The target was a DNA-binding response regulator of the OmpR family from Dyella.

Target sequence: MLVVEDRAELRDSLRFLIERHGHEVLLAASAEEGLAVLRARPDVSLLLTDIGLPGLDGWGLARQARVLRGQLPVIYMSGHAGAEWQAQGVPDSAFLAKPFAMDDLLGWMKALLGAAR

Starting antibody Fv, numbered sequentially along each chain: VH: EVQLVQSGAEVKKPGASVKVSCKASGYTFTDYAMHWVRQAPGQGLEWIGGIVPDSGRTKYRQKFQGRVTMTADTSTSTVYMELSSLRSEDTAVYYCARLEFDPSGLRSRNYLGVWGQGTLVTVSS VL: DVQVTQSPSSLSASVGDRVTITCRSSQSLQGILGKGYLSWYLHKPGKAPQLLIYEGSSRFSGVPDRFSGSGSGTDFTLTISSLQPEDFATYYCMQSYEYPYTFGQGTKVEIK

All structures and effects on binding described here were predicted by computation, and none was measured in the laboratory.

## Trial 1: heavy-chain positions 52 and 106

Heavy-chain V52→L/L106→F enlarged two hydrophobic residues: V52 in CDR-H2 lay against target A83 and E84, and L106 in CDR-H3 against target W108. The modelled interface deteriorated sharply, and the antibody could no longer be placed reliably. Crowding was a possible cause, but the two effects could not be separated.

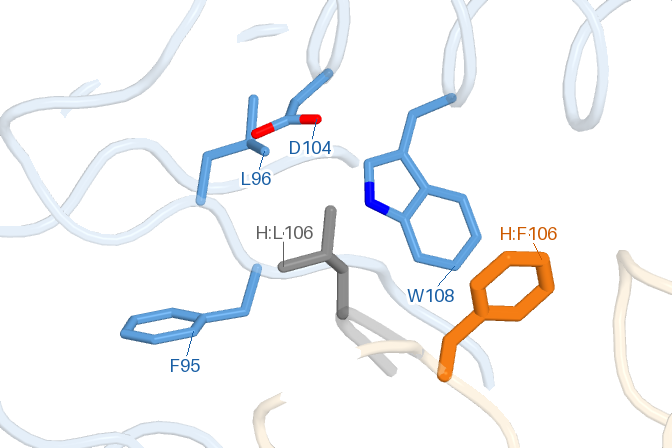
Heavy-chain L106→F is overlaid on the earlier pose, with the old side chain gray, the new one orange, and target F95, L96, D104 and W108 blue. Only one of the repeated predictions is pictured each time, with dashes for its possible hydrogen bonds; only those that persist from model to model count as bonds in the text.

## Trial 2: heavy-chain position 99

Heavy-chain L99→V shortened a CDR-H3 side chain that rested on target Q86. The variant was predicted to bind more weakly. Its pose was uncertain, but valine may have been too short to reach the glutamine.

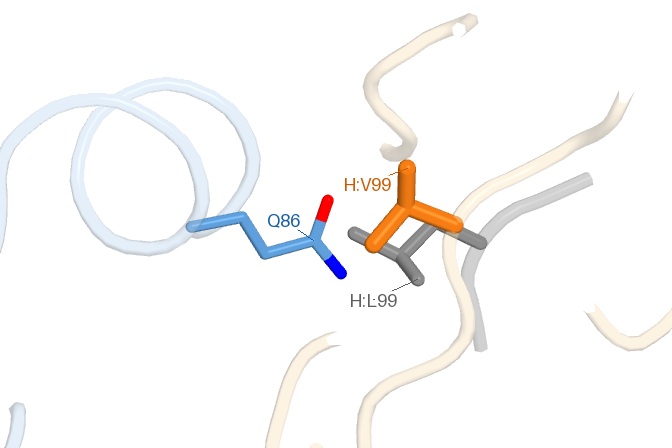
Heavy-chain L99→V is shown beside target Q86.

## Trial 3: heavy-chain position 106

Heavy-chain L106→S put a small polar residue in place of the leucine touching target W108. This was predicted to destabilize the complex severely. No dependable pose emerged, though the loss of hydrophobic contact with the tryptophan was a plausible reason.

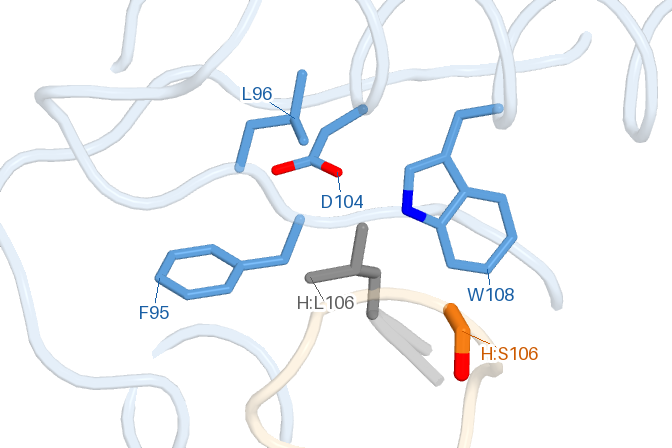
Heavy-chain L106→S appears with target F95, L96, D104 and W108.

## Trial 4: heavy-chain position 108

Heavy-chain S108→T added a methyl group to a CDR-H3 residue lying against target W85. The modelled interface deteriorated. The new contacts could not be established, but a branched side chain may have fitted this part of the loop poorly.

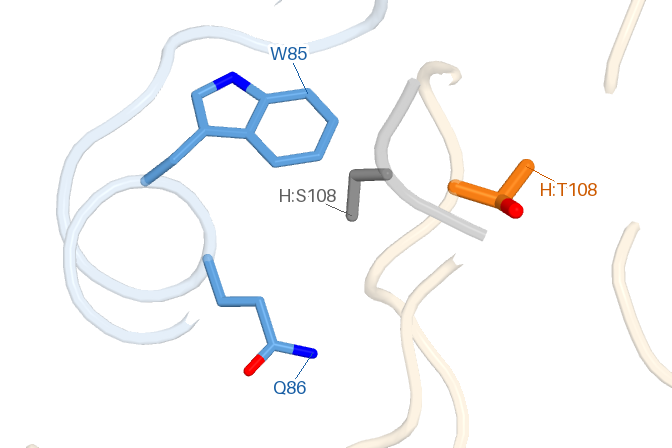
Heavy-chain S108→T is drawn with target W85 and Q86.

## Trial 5: heavy-chain 101 and light-chain 99

Heavy-chain F101→Y/light-chain Y99→L altered both CDR3 loops. The phenylalanine had contacted target G82, W85, Q86 and F95, while the light-chain tyrosine had touched target A87 and hydrogen-bonded to the Q86 backbone. The pair was predicted to stabilize the complex, and both replacements entered the working design.

Heavy-chain Y101 kept only the contact with target G82, and light-chain L99 only that with A87. Light-chain I32 traded packing against target D92 and L112 for A116, and light-chain L33 picked up L112. These sparser contacts did not explain the gain, and neither replacement could be credited alone.

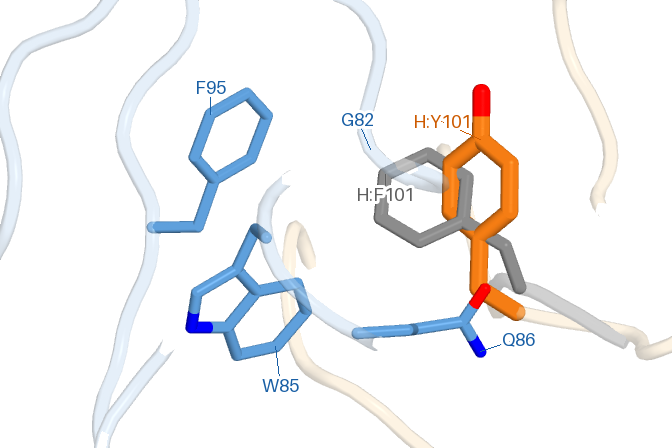
Heavy-chain F101→Y is shown among target G82, W85, Q86 and F95.

## Trial 6: heavy-chain positions 57 and 108

In heavy-chain R57→K/S108→P, the original CDR-H2 arginine had formed a salt bridge with target E84 and lain along E84 and Q88, and the serine had touched target W85. Predicted binding was far weaker, with no reliable pose. Lysine keeps the charge but lacks arginine's broad guanidinium group, and proline restricts the backbone, so either could have contributed.

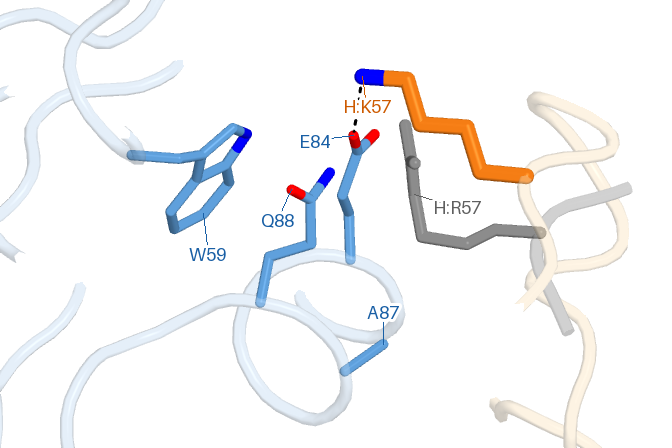
Heavy-chain R57→K appears with target W59, E84, A87 and Q88.

## Trial 7: light-chain positions 32 and 37

Light-chain I32→K/Y37→K placed two lysines in CDR-L1. I32 had contacted target A115 and A116 and hydrogen-bonded through its backbone to target D92, which Y37 both leaned on and hydrogen-bonded. The modelled interface deteriorated greatly, leaving the pose unresolved. Positive charge near the aspartate apparently could not substitute for nonpolar and aromatic packing.

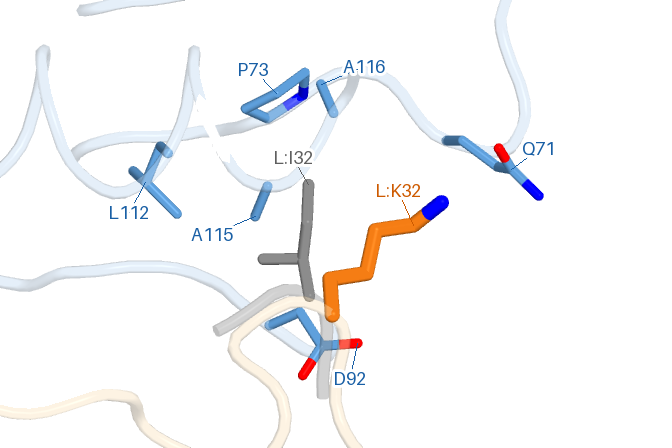
Light-chain I32→K is drawn with target Q71, P73, D92, L112, A115 and A116.

## Trial 8: heavy-chain 33 and light-chain 37

Heavy-chain A33→V/light-chain Y37→R changed a CDR-H1 alanine that only grazed target A83, along with the tyrosine bonded to target D92. The combination was predicted to destabilize the complex strongly.

The valine reached target A83 and Q86, the arginine formed a salt bridge with D92, and light-chain I32 packed against D92 again. However, heavy-chain N110 lost its hydrogen bond to target Q86, and light-chain Y97 left target P91. These losses may have outweighed the gains, though which replacement caused them was unclear.

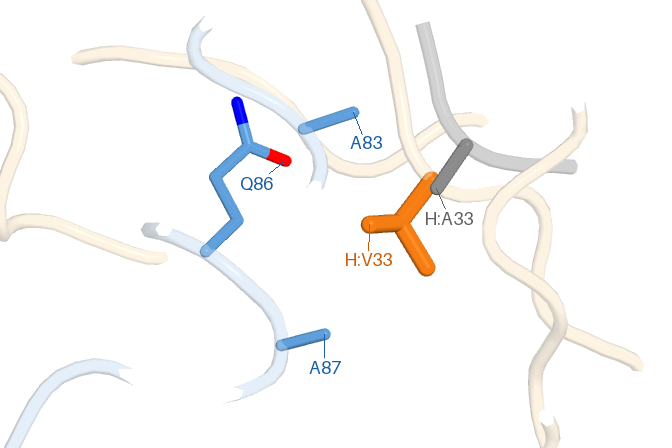
Heavy-chain A33→V is shown near target A83, Q86 and A87.

## Trial 9: heavy-chain position 110

Heavy-chain N110→Q lengthened a CDR-H3 amide that hydrogen-bonded to target Q86. The variant was predicted to bind more weakly than the working design.

The glutamine bonded to the backbone of Q86 instead. Light-chain I32 and Y37 gained contacts with target D92, but I32 left target A116, and heavy-chain R57 lost its packing against target E84. The extra methylene probably put the amide in a less suitable position.

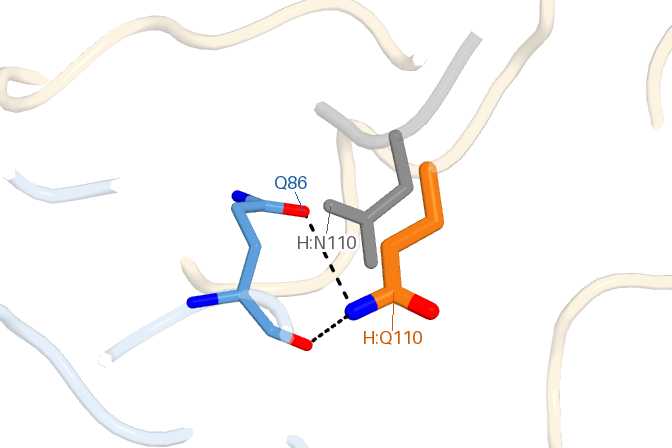
Heavy-chain N110→Q appears beside target Q86.

## Trial 10: heavy-chain position 33

Heavy-chain A33→M introduced a long, flexible side chain where alanine had scarcely reached target A83. The modelled interface improved, and the methionine was carried forward.

M33 lay across target A83, Q86 and A87, and its backbone hydrogen-bonded to Q86. The backbones of heavy-chain D31 and L99 gained bonds to target A83 and Q86, respectively, while heavy-chain S108 lost its contact with W85 and N110 its bond to Q86. Methionine likely filled space that alanine had left along this target helix.

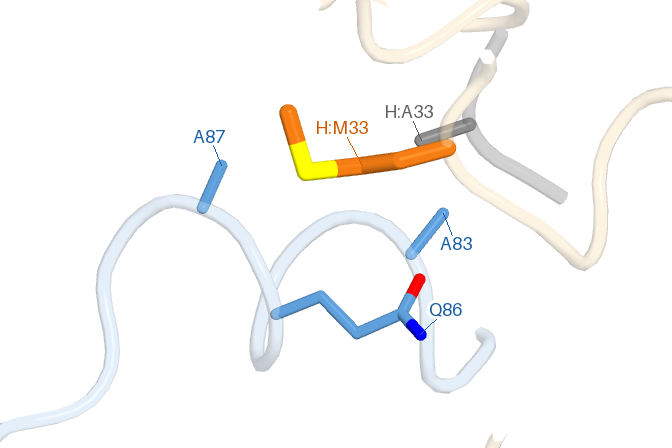
Heavy-chain A33→M is drawn with target A83, Q86 and A87.

## Trial 11: heavy-chain positions 57 and 105

Heavy-chain R57→D/G105→Q reversed the charge paired with target E84 and added a side chain to a CDR-H3 glycine that brushed target W108. Together they were predicted to destabilize the complex.

D57 still touched target E84, now as a like charge, and Q105 only skimmed target W85 and W108. Heavy-chain L106 gained target D92, A94 and L112, while light-chain L33 lost L112. Exchanging a salt bridge for repulsion was the likeliest cause, although it was not tested alone.

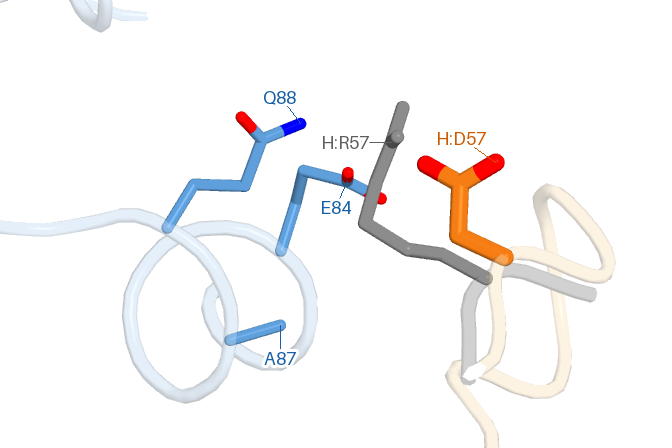
Heavy-chain R57→D is shown with target E84, A87 and Q88.

## Trial 12: heavy-chain positions 100 and 108

Heavy-chain E100→D/S108→G shortened two CDR-H3 residues. The E100 backbone had hydrogen-bonded to target Q86, whereas S108 no longer made a persistent contact. This variant was predicted to bind more tightly and became the working design.

Neither new residue consistently touched the target. Instead, heavy-chain Y101 bonded to the backbone of target A83, and heavy-chain L106 reached target D92 and A94. The backbone bonds from heavy-chain D31, M33 and L99 disappeared. The pair probably acted indirectly, by letting the loop settle differently.

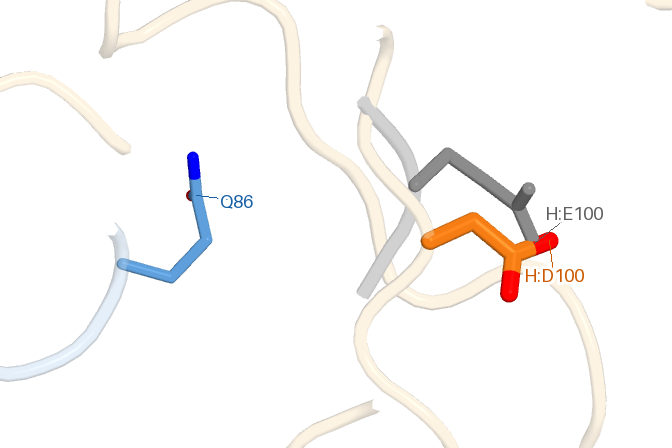
Heavy-chain E100→D appears near target Q86.

## Trial 13: heavy-chain position 110

Heavy-chain N110→Q was repeated in the updated working design, where the asparagine once more hydrogen-bonded to target Q86. The modelled interface again deteriorated. The glutamine made only marginal contact with Q86, and heavy-chain Y101 lost its bond to target A83, suggesting that the shorter amide fitted better in both backgrounds.

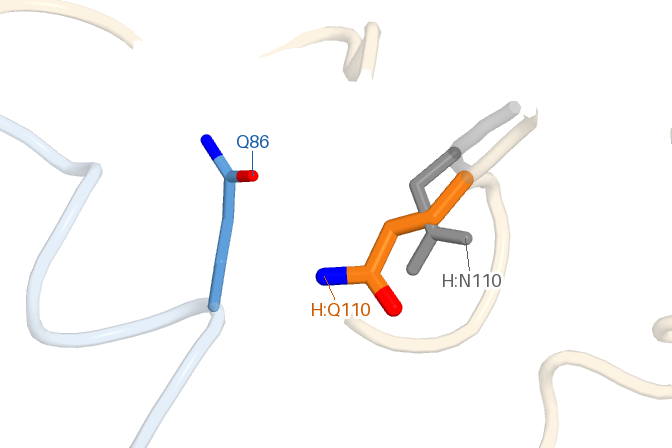
Heavy-chain N110→Q is drawn next to target Q86.

## Trial 14: light-chain position 37

Light-chain Y37→D put an acid in place of the tyrosine that packed against and hydrogen-bonded to target D92. Weaker binding was predicted.

D37 sat close to target D92, and the two carboxylates probably repelled each other. Heavy-chain D31 and M33 regained their backbone bonds, and D31 touched target A81. However, heavy-chain Y101 lost its bond to target A83, and heavy-chain L106 withdrew from D92 and A94.

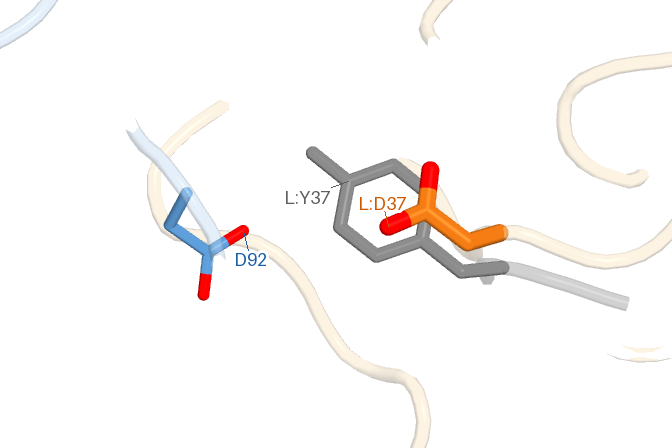
Light-chain Y37→D is shown beside target D92.

## Final design and target preferences

The best design came from trial 12 and combined heavy-chain A33→M/E100→D/F101→Y/S108→G with light-chain Y99→L. It had a confidently modelled interface and was predicted to bind far more tightly than the starting antibody.

Final sequence: VH: EVQLVQSGAEVKKPGASVKVSCKASGYTFTDYMMHWVRQAPGQGLEWIGGIVPDSGRTKYRQKFQGRVTMTADTSTSTVYMELSSLRSEDTAVYYCARLDYDPSGLRGRNYLGVWGQGTLVTVSS VL: DVQVTQSPSSLSASVGDRVTITCRSSQSLQGILGKGYLSWYLHKPGKAPQLLIYEGSSRFSGVPDRFSGSGSGTDFTLTISSLQPEDFATYYCMQSYELPYTFGQGTKVEIK

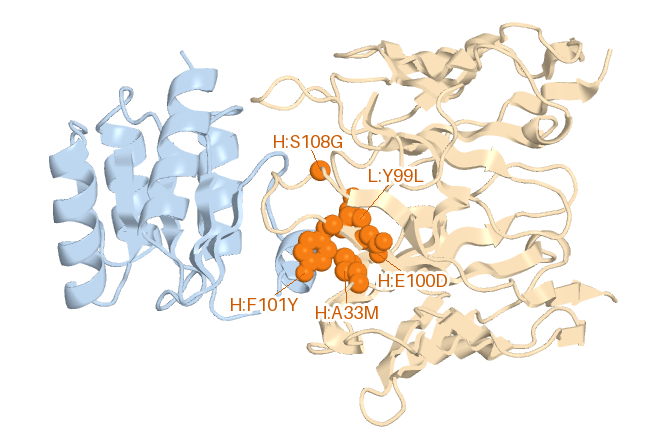
The final complex is shown with the target pale blue, the antibody pale orange, and the side chains that differ from the start as orange spheres.

Along the target's G82–Q88 helix, the predictions favored long nonpolar side chains at heavy-chain 33 and 99, a short amide at heavy-chain 110 for target Q86, and arginine at heavy-chain 57 for target E84. Heavy-chain V52, S55 and Y101 and light-chain L99 also held this helix. Heavy-chain R107, which was never varied, hydrogen-bonded to the backbone of the helix and the following loop.

Around target D92 and the helix bearing W108 and L112, the preferred residues were leucine at heavy-chain 106, isoleucine at light-chain 32 and a neutral, hydrogen-bonding tyrosine at light-chain 37. Heavy-chain D100 and G108 were supported only as a pair, as were heavy-chain Y101 and light-chain L99.

The predictions argued against acids facing target E84 or D92, smaller side chains at heavy-chain 99 or 106, threonine at heavy-chain 108 and glutamine at heavy-chain 110. Every variant with a charge at light-chain 37 also fared worse, although the positive charges were tried only alongside other replacements.